Target, a C40 family peptidase from Bacilli (possibly a single domain of it): MDGGNFHYGELISEYIGGSGANISGDFKIVLAEIEKYQGWPYKWGGKSPTQGFDCSGLTSWGLKQIGIDLPSYALSQYELTEPIDPSQAQPGDLIFFKGTYQSPDHISHVGFYIDENTMYDSENAGIGYHSWKTPYWQQHFAGIHRVKR

Starting design, a 94-residue minibinder: QRHHTAEEFEDAVHILQPLWPQAMYLITEQGFTPAVREQARALMKRAVDLLEDFLPPEVIERFRRVANDGNITEEGVERFFQEFARELRKAAAQ

Structure prediction before any mutation:
Amino acid sequence: MDGGNFHYGELISEYIGGSGANISGDFKIVLAEIEKYQGWPYKWGGKSPTQGFDCSGLTSWGLKQIGIDLPSYALSQYELTEPIDPSQAQPGDLIFFKGTYQSPDHISHVGFYIDENTMYDSENAGIGYHSWKTPYWQQHFAGIHRVKR
Amino acid sequence: QRHHTAEEFEDAVHILQPLWPQAMYLITEQGFTPAVREQARALMKRAVDLLEDFLPPEVIERFRRVANDGNITEEGVERFFQEFARELRKAAAQ
Repeated sequence: MDGGNFHYGELISEYIGGSGANISGDFKIVLAEIEKYQGWPYKWGGKSPTQGFDCSGLTSWGLKQIGIDLPSYALSQYELTEPIDPSQAQPGDLIFFKGTYQSPDHISHVGFYIDENTMYDSENAGIGYHSWKTPYWQQHFAGIHRVKR
Repeated sequence: QRHHTAEEFEDAVHILQPLWPQAMYLITEQGFTPAVREQARALMKRAVDLLEDFLPPEVIERFRRVANDGNITEEGVERFFQEFARELRKAAAQ
């Protein structure tokens, strides 16, 4: 069970190797780009390596590397992507959260789904791999969506 | 200083989630007026009050002094939260 260090690269490579017509095959390219920024602090309004990244800036930047243009705005990403059953989630799907701060928007946070326990996002703890199964994130969970070309 | 479990530190980092983006949202939507500065400072003070037992007293007092700075800049608000999150991560790794 507790057999040593978690190896994100190995896990991701194994998981996304079987993808069909979705973006999961291209997600290796996205992840290779955004892992360059692992450990960077969250930056409100950031959407480029020069600026730094907020939650939707990171997802927008990552998807741009494979030719997908989504706005750097979490609610727009939610509205422009297709909701899926979480049990069918795959690496590269977007994971959304609600009510993490007070605003008129239904959606307040977004990251990349990695696996049933892990997302890759820019959040208060910085850019990196984080559990979305904590009580806090579960309380705010708003769904998993698939990016379509 | 109190000893905390890894789970307690994970919960502590989440305390910043409704505070930091809230401050930046207010600044973005309304501009950094004196009234918005005071609201941002209130969120900063709330972070200090809620998390004072998670960091060494001398570190907390540095953050408290910044939160009490009536002339804090817009850039200073975000730097406060970035540095606070960094200190929490550092403490959790100890």

The site on the target was made mostly of loops, including Pro41 to Trp44, Thr100 to Pro104, Asn124 with Ala125, and Thr134, alongside the helical residues Tyr136 and Trp137. The binder met it with helix 1, from Glu10 to Thr28, and with Glu78, Gln82 and Arg89 of helix 4. All structures and changes in binding described here came from a computer model's assessment of each interface, not from measurement. Each round made one or more swaps in the baseline, the best design up to that point, and was compared with it.

Round 1 paired Pro21Ala with Glu78Asp, and the variant was far less likely to bind, by the model. The binder's Pro21 had rested against target Tyr101, while its Glu78 had formed a salt bridge with target Lys43 and a hydrogen bond to the backbone of Trp44. A shorter aspartate might not reach those partners, but the model could not place the variant reliably, and neither swap was isolated.

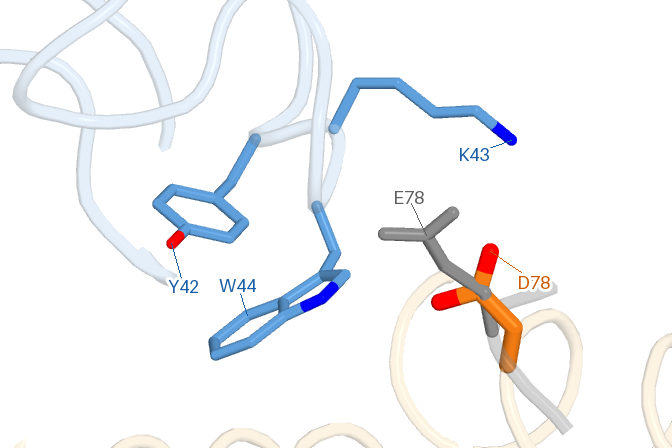
Glu78Asp beside target Tyr42, Lys43 and Trp44, with the old side chain gray, the new one orange and target residues blue. These views use one predicted model apiece and draw its polar contacts as dashes; some don't hold up in repeat predictions, and the text doesn't count them.

In round 2, Glu10Ala was predicted to be strongly deleterious. Glu10 had only leaned on target Thr134, yet the variant had no dependable docking position. So modest a contact did not readily explain the result.

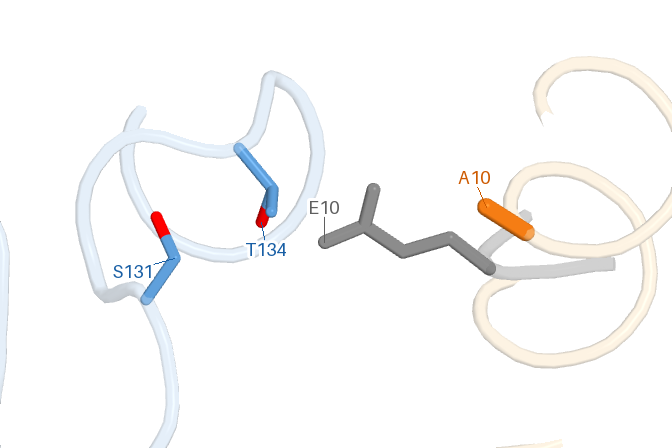
Glu10Ala, laid onto the earlier design's pose, near target Ser131 and Thr134.

Round 3 tried Trp20His, which made the design more likely to bind, by the model. Like tryptophan, histidine lay against target Tyr42 and Asn124, but it also hydrogen-bonded to Asn124. The binder's Gln17 and Ala85 made new contacts with that asparagine, although Leu16 lost a backbone hydrogen bond to it. A smaller, more polar ring apparently suited this spot, and His20 entered the baseline.

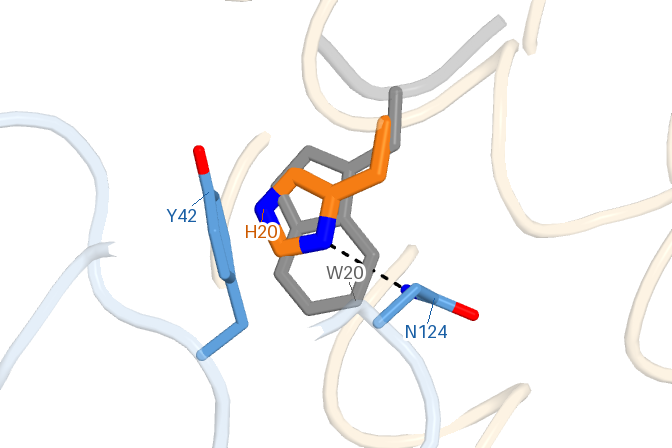
Trp20His with target Tyr42 and Asn124.

Gln22Asn and Glu78Lys, combined in round 4, were predicted to be highly deleterious, and no trustworthy pose emerged. Gln22 had hydrogen-bonded to the backbone of target Gln102, which asparagine might be too short to do. Lysine at 78 would bring a like charge toward target Lys43. Either could have contributed.

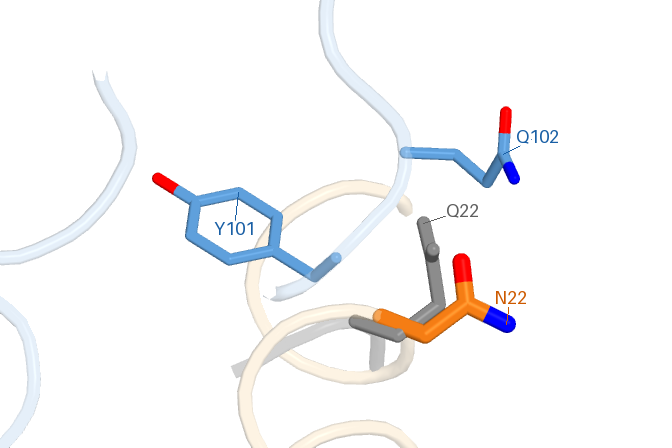
Gln22Asn, laid onto the earlier design's pose, near target Tyr101 and Gln102.

With Glu78His in round 5, the binder was much less likely to bind, by the model. Histidine still touched target Lys43 and hydrogen-bonded to the Trp44 backbone, but the salt bridge and the packing against Trp44 were gone. This single swap suggested that glutamate's charge and reach mattered beyond the hydrogen bond.

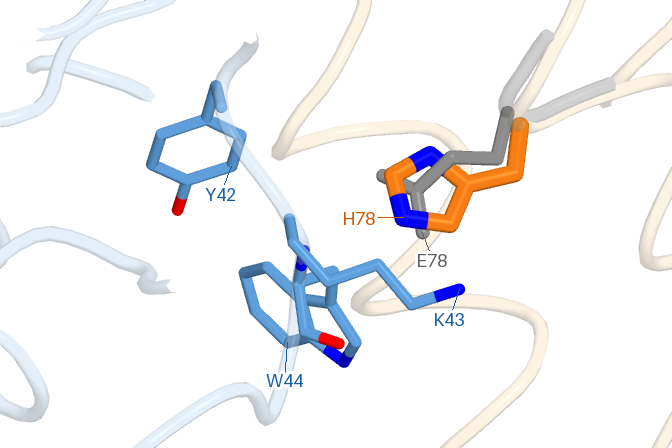
Glu78His beside target Tyr42, Lys43 and Trp44.

Round 6 introduced Val13Phe and Gln17Asn, together predicted to be beneficial. Valine had only grazed target Ala125, whereas the larger phenylalanine covered both Ala125 and Asn124. Asn17 kept glutamine's hydrogen bond to the Asn124 backbone and added one to its side chain, staying against target Tyr136 while leaving Trp137. The binder's Arg89 also moved its hydrogen bond from the Ala125 backbone to that of Asn124. The closer fit around Asn124 probably helped, though the credit could not be divided. Both swaps joined His20 in the baseline.

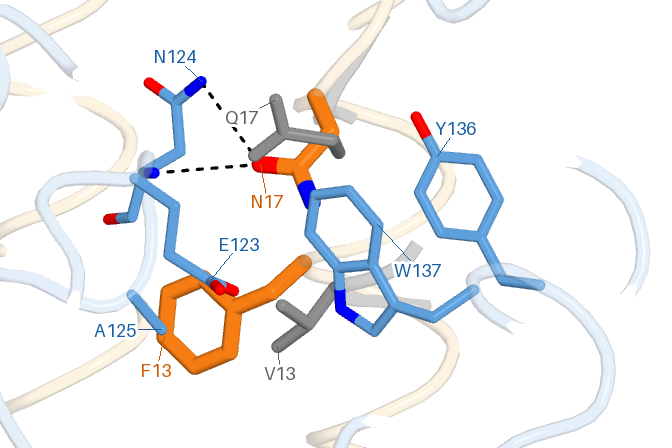
Val13Phe and Gln17Asn among target Glu123, Asn124, Ala125, Tyr136 and Trp137.

The model rated Gln22Met, in round 7, as deleterious. Methionine kept glutamine's contacts with target Tyr101 and Gln102 but lost the hydrogen bond to the Gln102 backbone. Similar length without a hydrogen bond donor seemed insufficient.

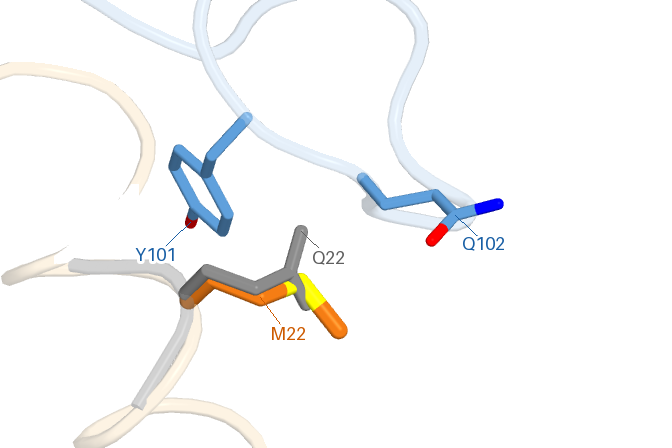
Gln22Met with target Tyr101 and Gln102.

Round 8 made His14Met, leaving the design less likely to bind, by the model. Histidine had spanned target Thr134, Tyr136 and Trp137, while methionine reached only the two aromatics. A flat, polar ring may have bridged this patch better than a flexible chain.

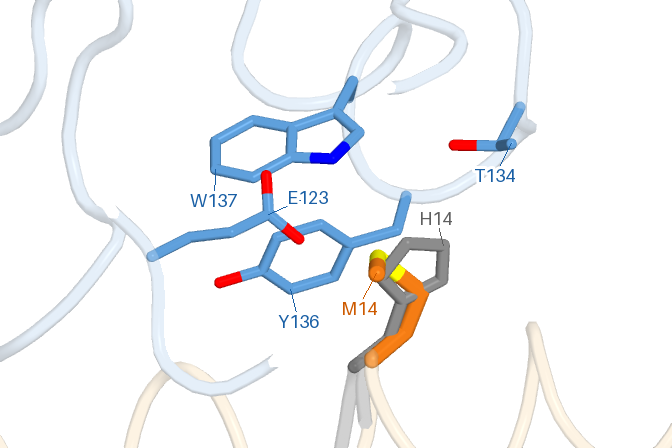
His14Met near target Glu123, Thr134, Tyr136 and Trp137.

For Asn17Arg in round 9, the prediction was strongly deleterious. Arginine gained a salt bridge with target Glu123 and touched Trp137, but gave up both hydrogen bonds to Asn124. The binder's Phe13 also came away from Asn124. The new charge pair evidently could not make up for the disturbed fit.

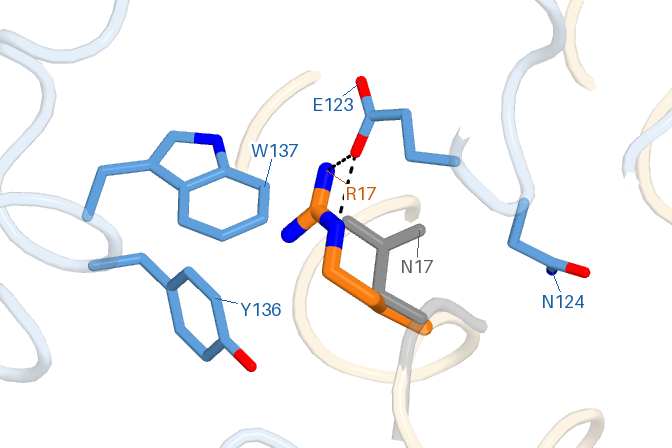
Asn17Arg among target Glu123, Asn124, Tyr136 and Trp137.

Round 10 combined Phe13Asn with Gln22Arg, and the model found the variant less likely to bind. Asn13 touched target Ala125 but no longer Asn124, whose backbone also lost its hydrogen bonds from the binder's Asn17 and Arg89. Arg22 kept the bond to the target's Gln102 backbone but left Tyr101. Each position had shed a contact, so either might have been responsible.

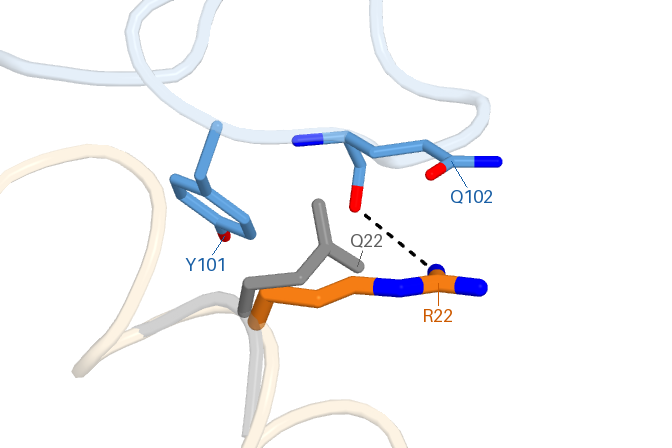
Gln22Arg with target Tyr101 and Gln102.

In round 11, Pro21Ile with Glu78Arg was predicted to be severely deleterious. Isoleucine retained proline's contacts with target Trp44 and Tyr101 and added Tyr42, while arginine held none of glutamate's partners. Repulsion from target Lys43 was a plausible cause, consistent with the other swaps that removed the acid, though isoleucine's share remained unknown.

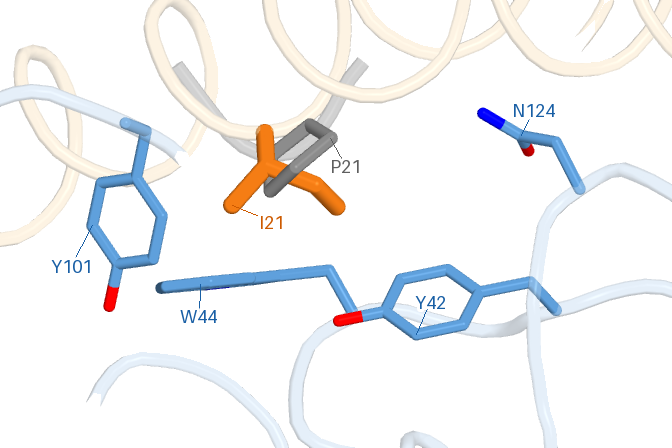
Pro21Ile among target Tyr42, Trp44, Tyr101 and Asn124.

Glu10His and Arg89Ala came together in round 12 and were deleterious, by the model. His10 made no lasting contact in place of glutamate's with target Thr134. Ala89 touched target Tyr8 instead of Ala125 and lacked arginine's hydrogen bond to the Asn124 backbone. Losing that bond may have hurt, but the swaps were not separated.

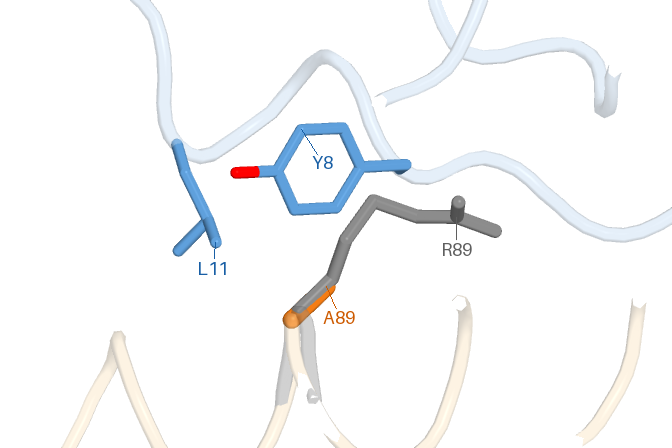
Arg89Ala near target Tyr8 and Leu11, with the old binder laid onto the new pose.

Round 13 tested Glu10Trp with Leu16Phe, a variant the model judged far less likely to bind. The binder shifted, with Trp10 lying against target Leu11, Ile12 and Tyr15 rather than Thr134. Phe16 still touched target Asn124, as leucine had, but the binder's Ala85 and Arg89 lost their contacts with it. The added bulk may have pulled or pushed the binder out of place.

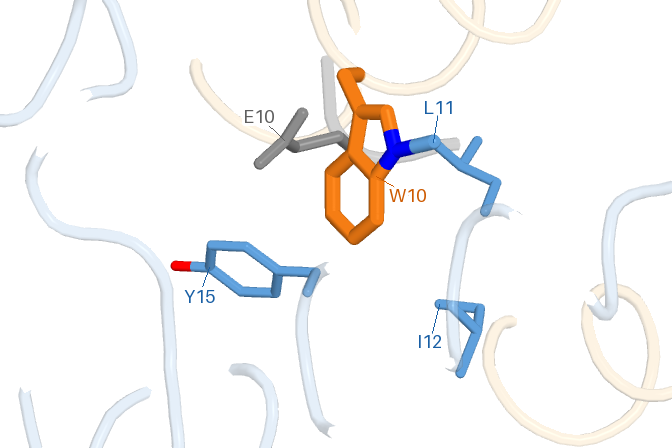
Glu10Trp near target Leu11, Ile12 and Tyr15, with the old binder laid onto the new pose.

Round 14 made Glu10Ala on the current baseline, where it was predicted to be neutral. The contact with target Thr134 disappeared without apparent cost, in contrast to round 2. Perhaps the stronger interface no longer depended on this edge position. With no gain, Glu10 stayed.

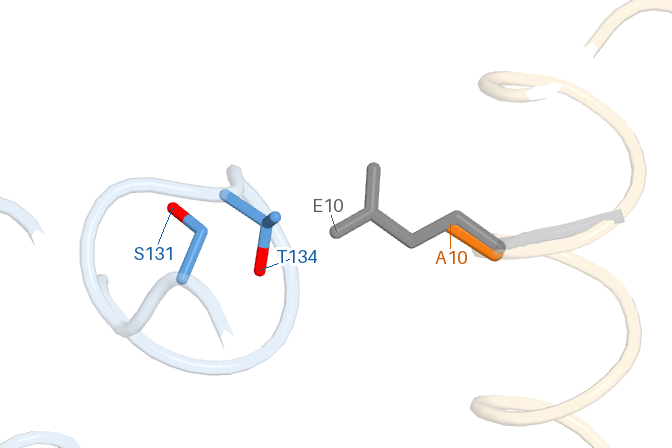
Glu10Ala near target Ser131 and Thr134.

Leu16Tyr, in round 15, was predicted to be very deleterious. Tyrosine touched target Asn124 as leucine had, but the binder's Phe13 lost that contact and the hydrogen bonding of its Asn17 and Arg89 was rearranged. Taken with round 13, this suggested that an aromatic ring at 16 crowded the neighbors around Asn124.

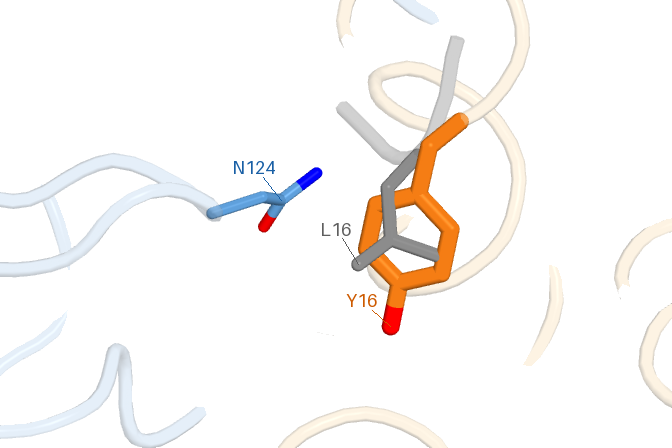
Leu16Tyr beside target Asn124.

After Asn17Phe in round 16, the design was less likely to bind, by the model. The ring reached widely, to target Thr100, His109, Glu123, Asn124 and Trp137, but could not form asparagine's hydrogen bonds. As with arginine, Phe13 was drawn off Asn124. A short polar side chain seemed worth more here than broad contact.

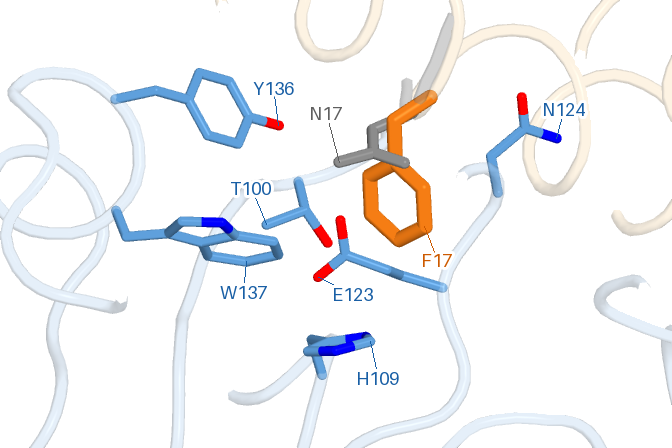
Asn17Phe among target Thr100, His109, Glu123, Asn124, Tyr136 and Trp137.

Round 17 joined Tyr25Leu to Gln82Leu, with a strongly deleterious predicted effect. Leu25 kept target Trp44 and Tyr101 but fell short of Ser103 and Pro104, which tyrosine had reached. Leu82 only brushed target Pro41 and Tyr42, without glutamine's hydrogen bond to the Tyr42 backbone. Either loss could have mattered.

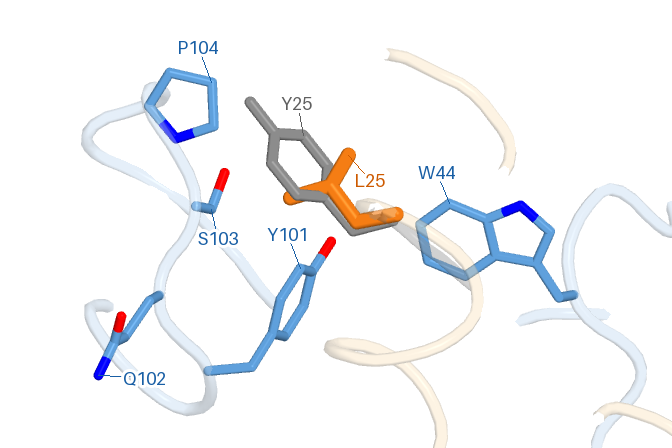
Tyr25Leu among target Trp44, Tyr101, Gln102, Ser103 and Pro104.

The best design overall came from round 6 and carried Val13Phe, Gln17Asn and Trp20His. By the model, it was far more likely to bind than the start, and its interface was confidently predicted.

Final design: QRHHTAEEFEDAFHILNPLHPQAMYLITEQGFTPAVREQARALMKRAVDLLEDFLPPEVIERFRRVANDGNITEEGVERFFQEFARELRKAAAQ

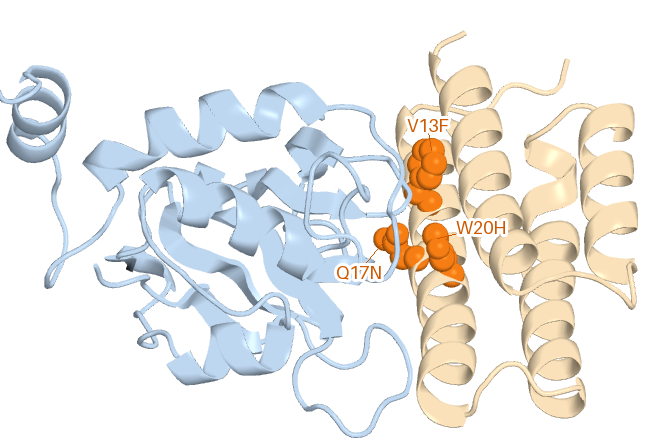
The whole final complex, with the target pale blue, the binder pale orange and side chains that differ from the start as orange spheres.

The predictions favored a binder fitted closely around target Asn124, with compact hydrogen-bonding side chains at 17 and 20 (Asn and His) and an aliphatic leucine at 16. Phe13 and Arg89 completed that cluster, though neither was tested alone. Elsewhere, the model preferred Glu78 facing target Lys43, Gln22 bonded to the target's Gln102 backbone, and His14 across target Thr134, Tyr136 and Trp137. The binder's Pro21, Tyr25 and Gln82 looked worth keeping, on the evidence of paired swaps only, while its Glu10 became dispensable. The predictions argued against losing the acid at 78, placing aromatics at 16 or large side chains at 17, and trading hydrogen bonds for hydrophobic contact.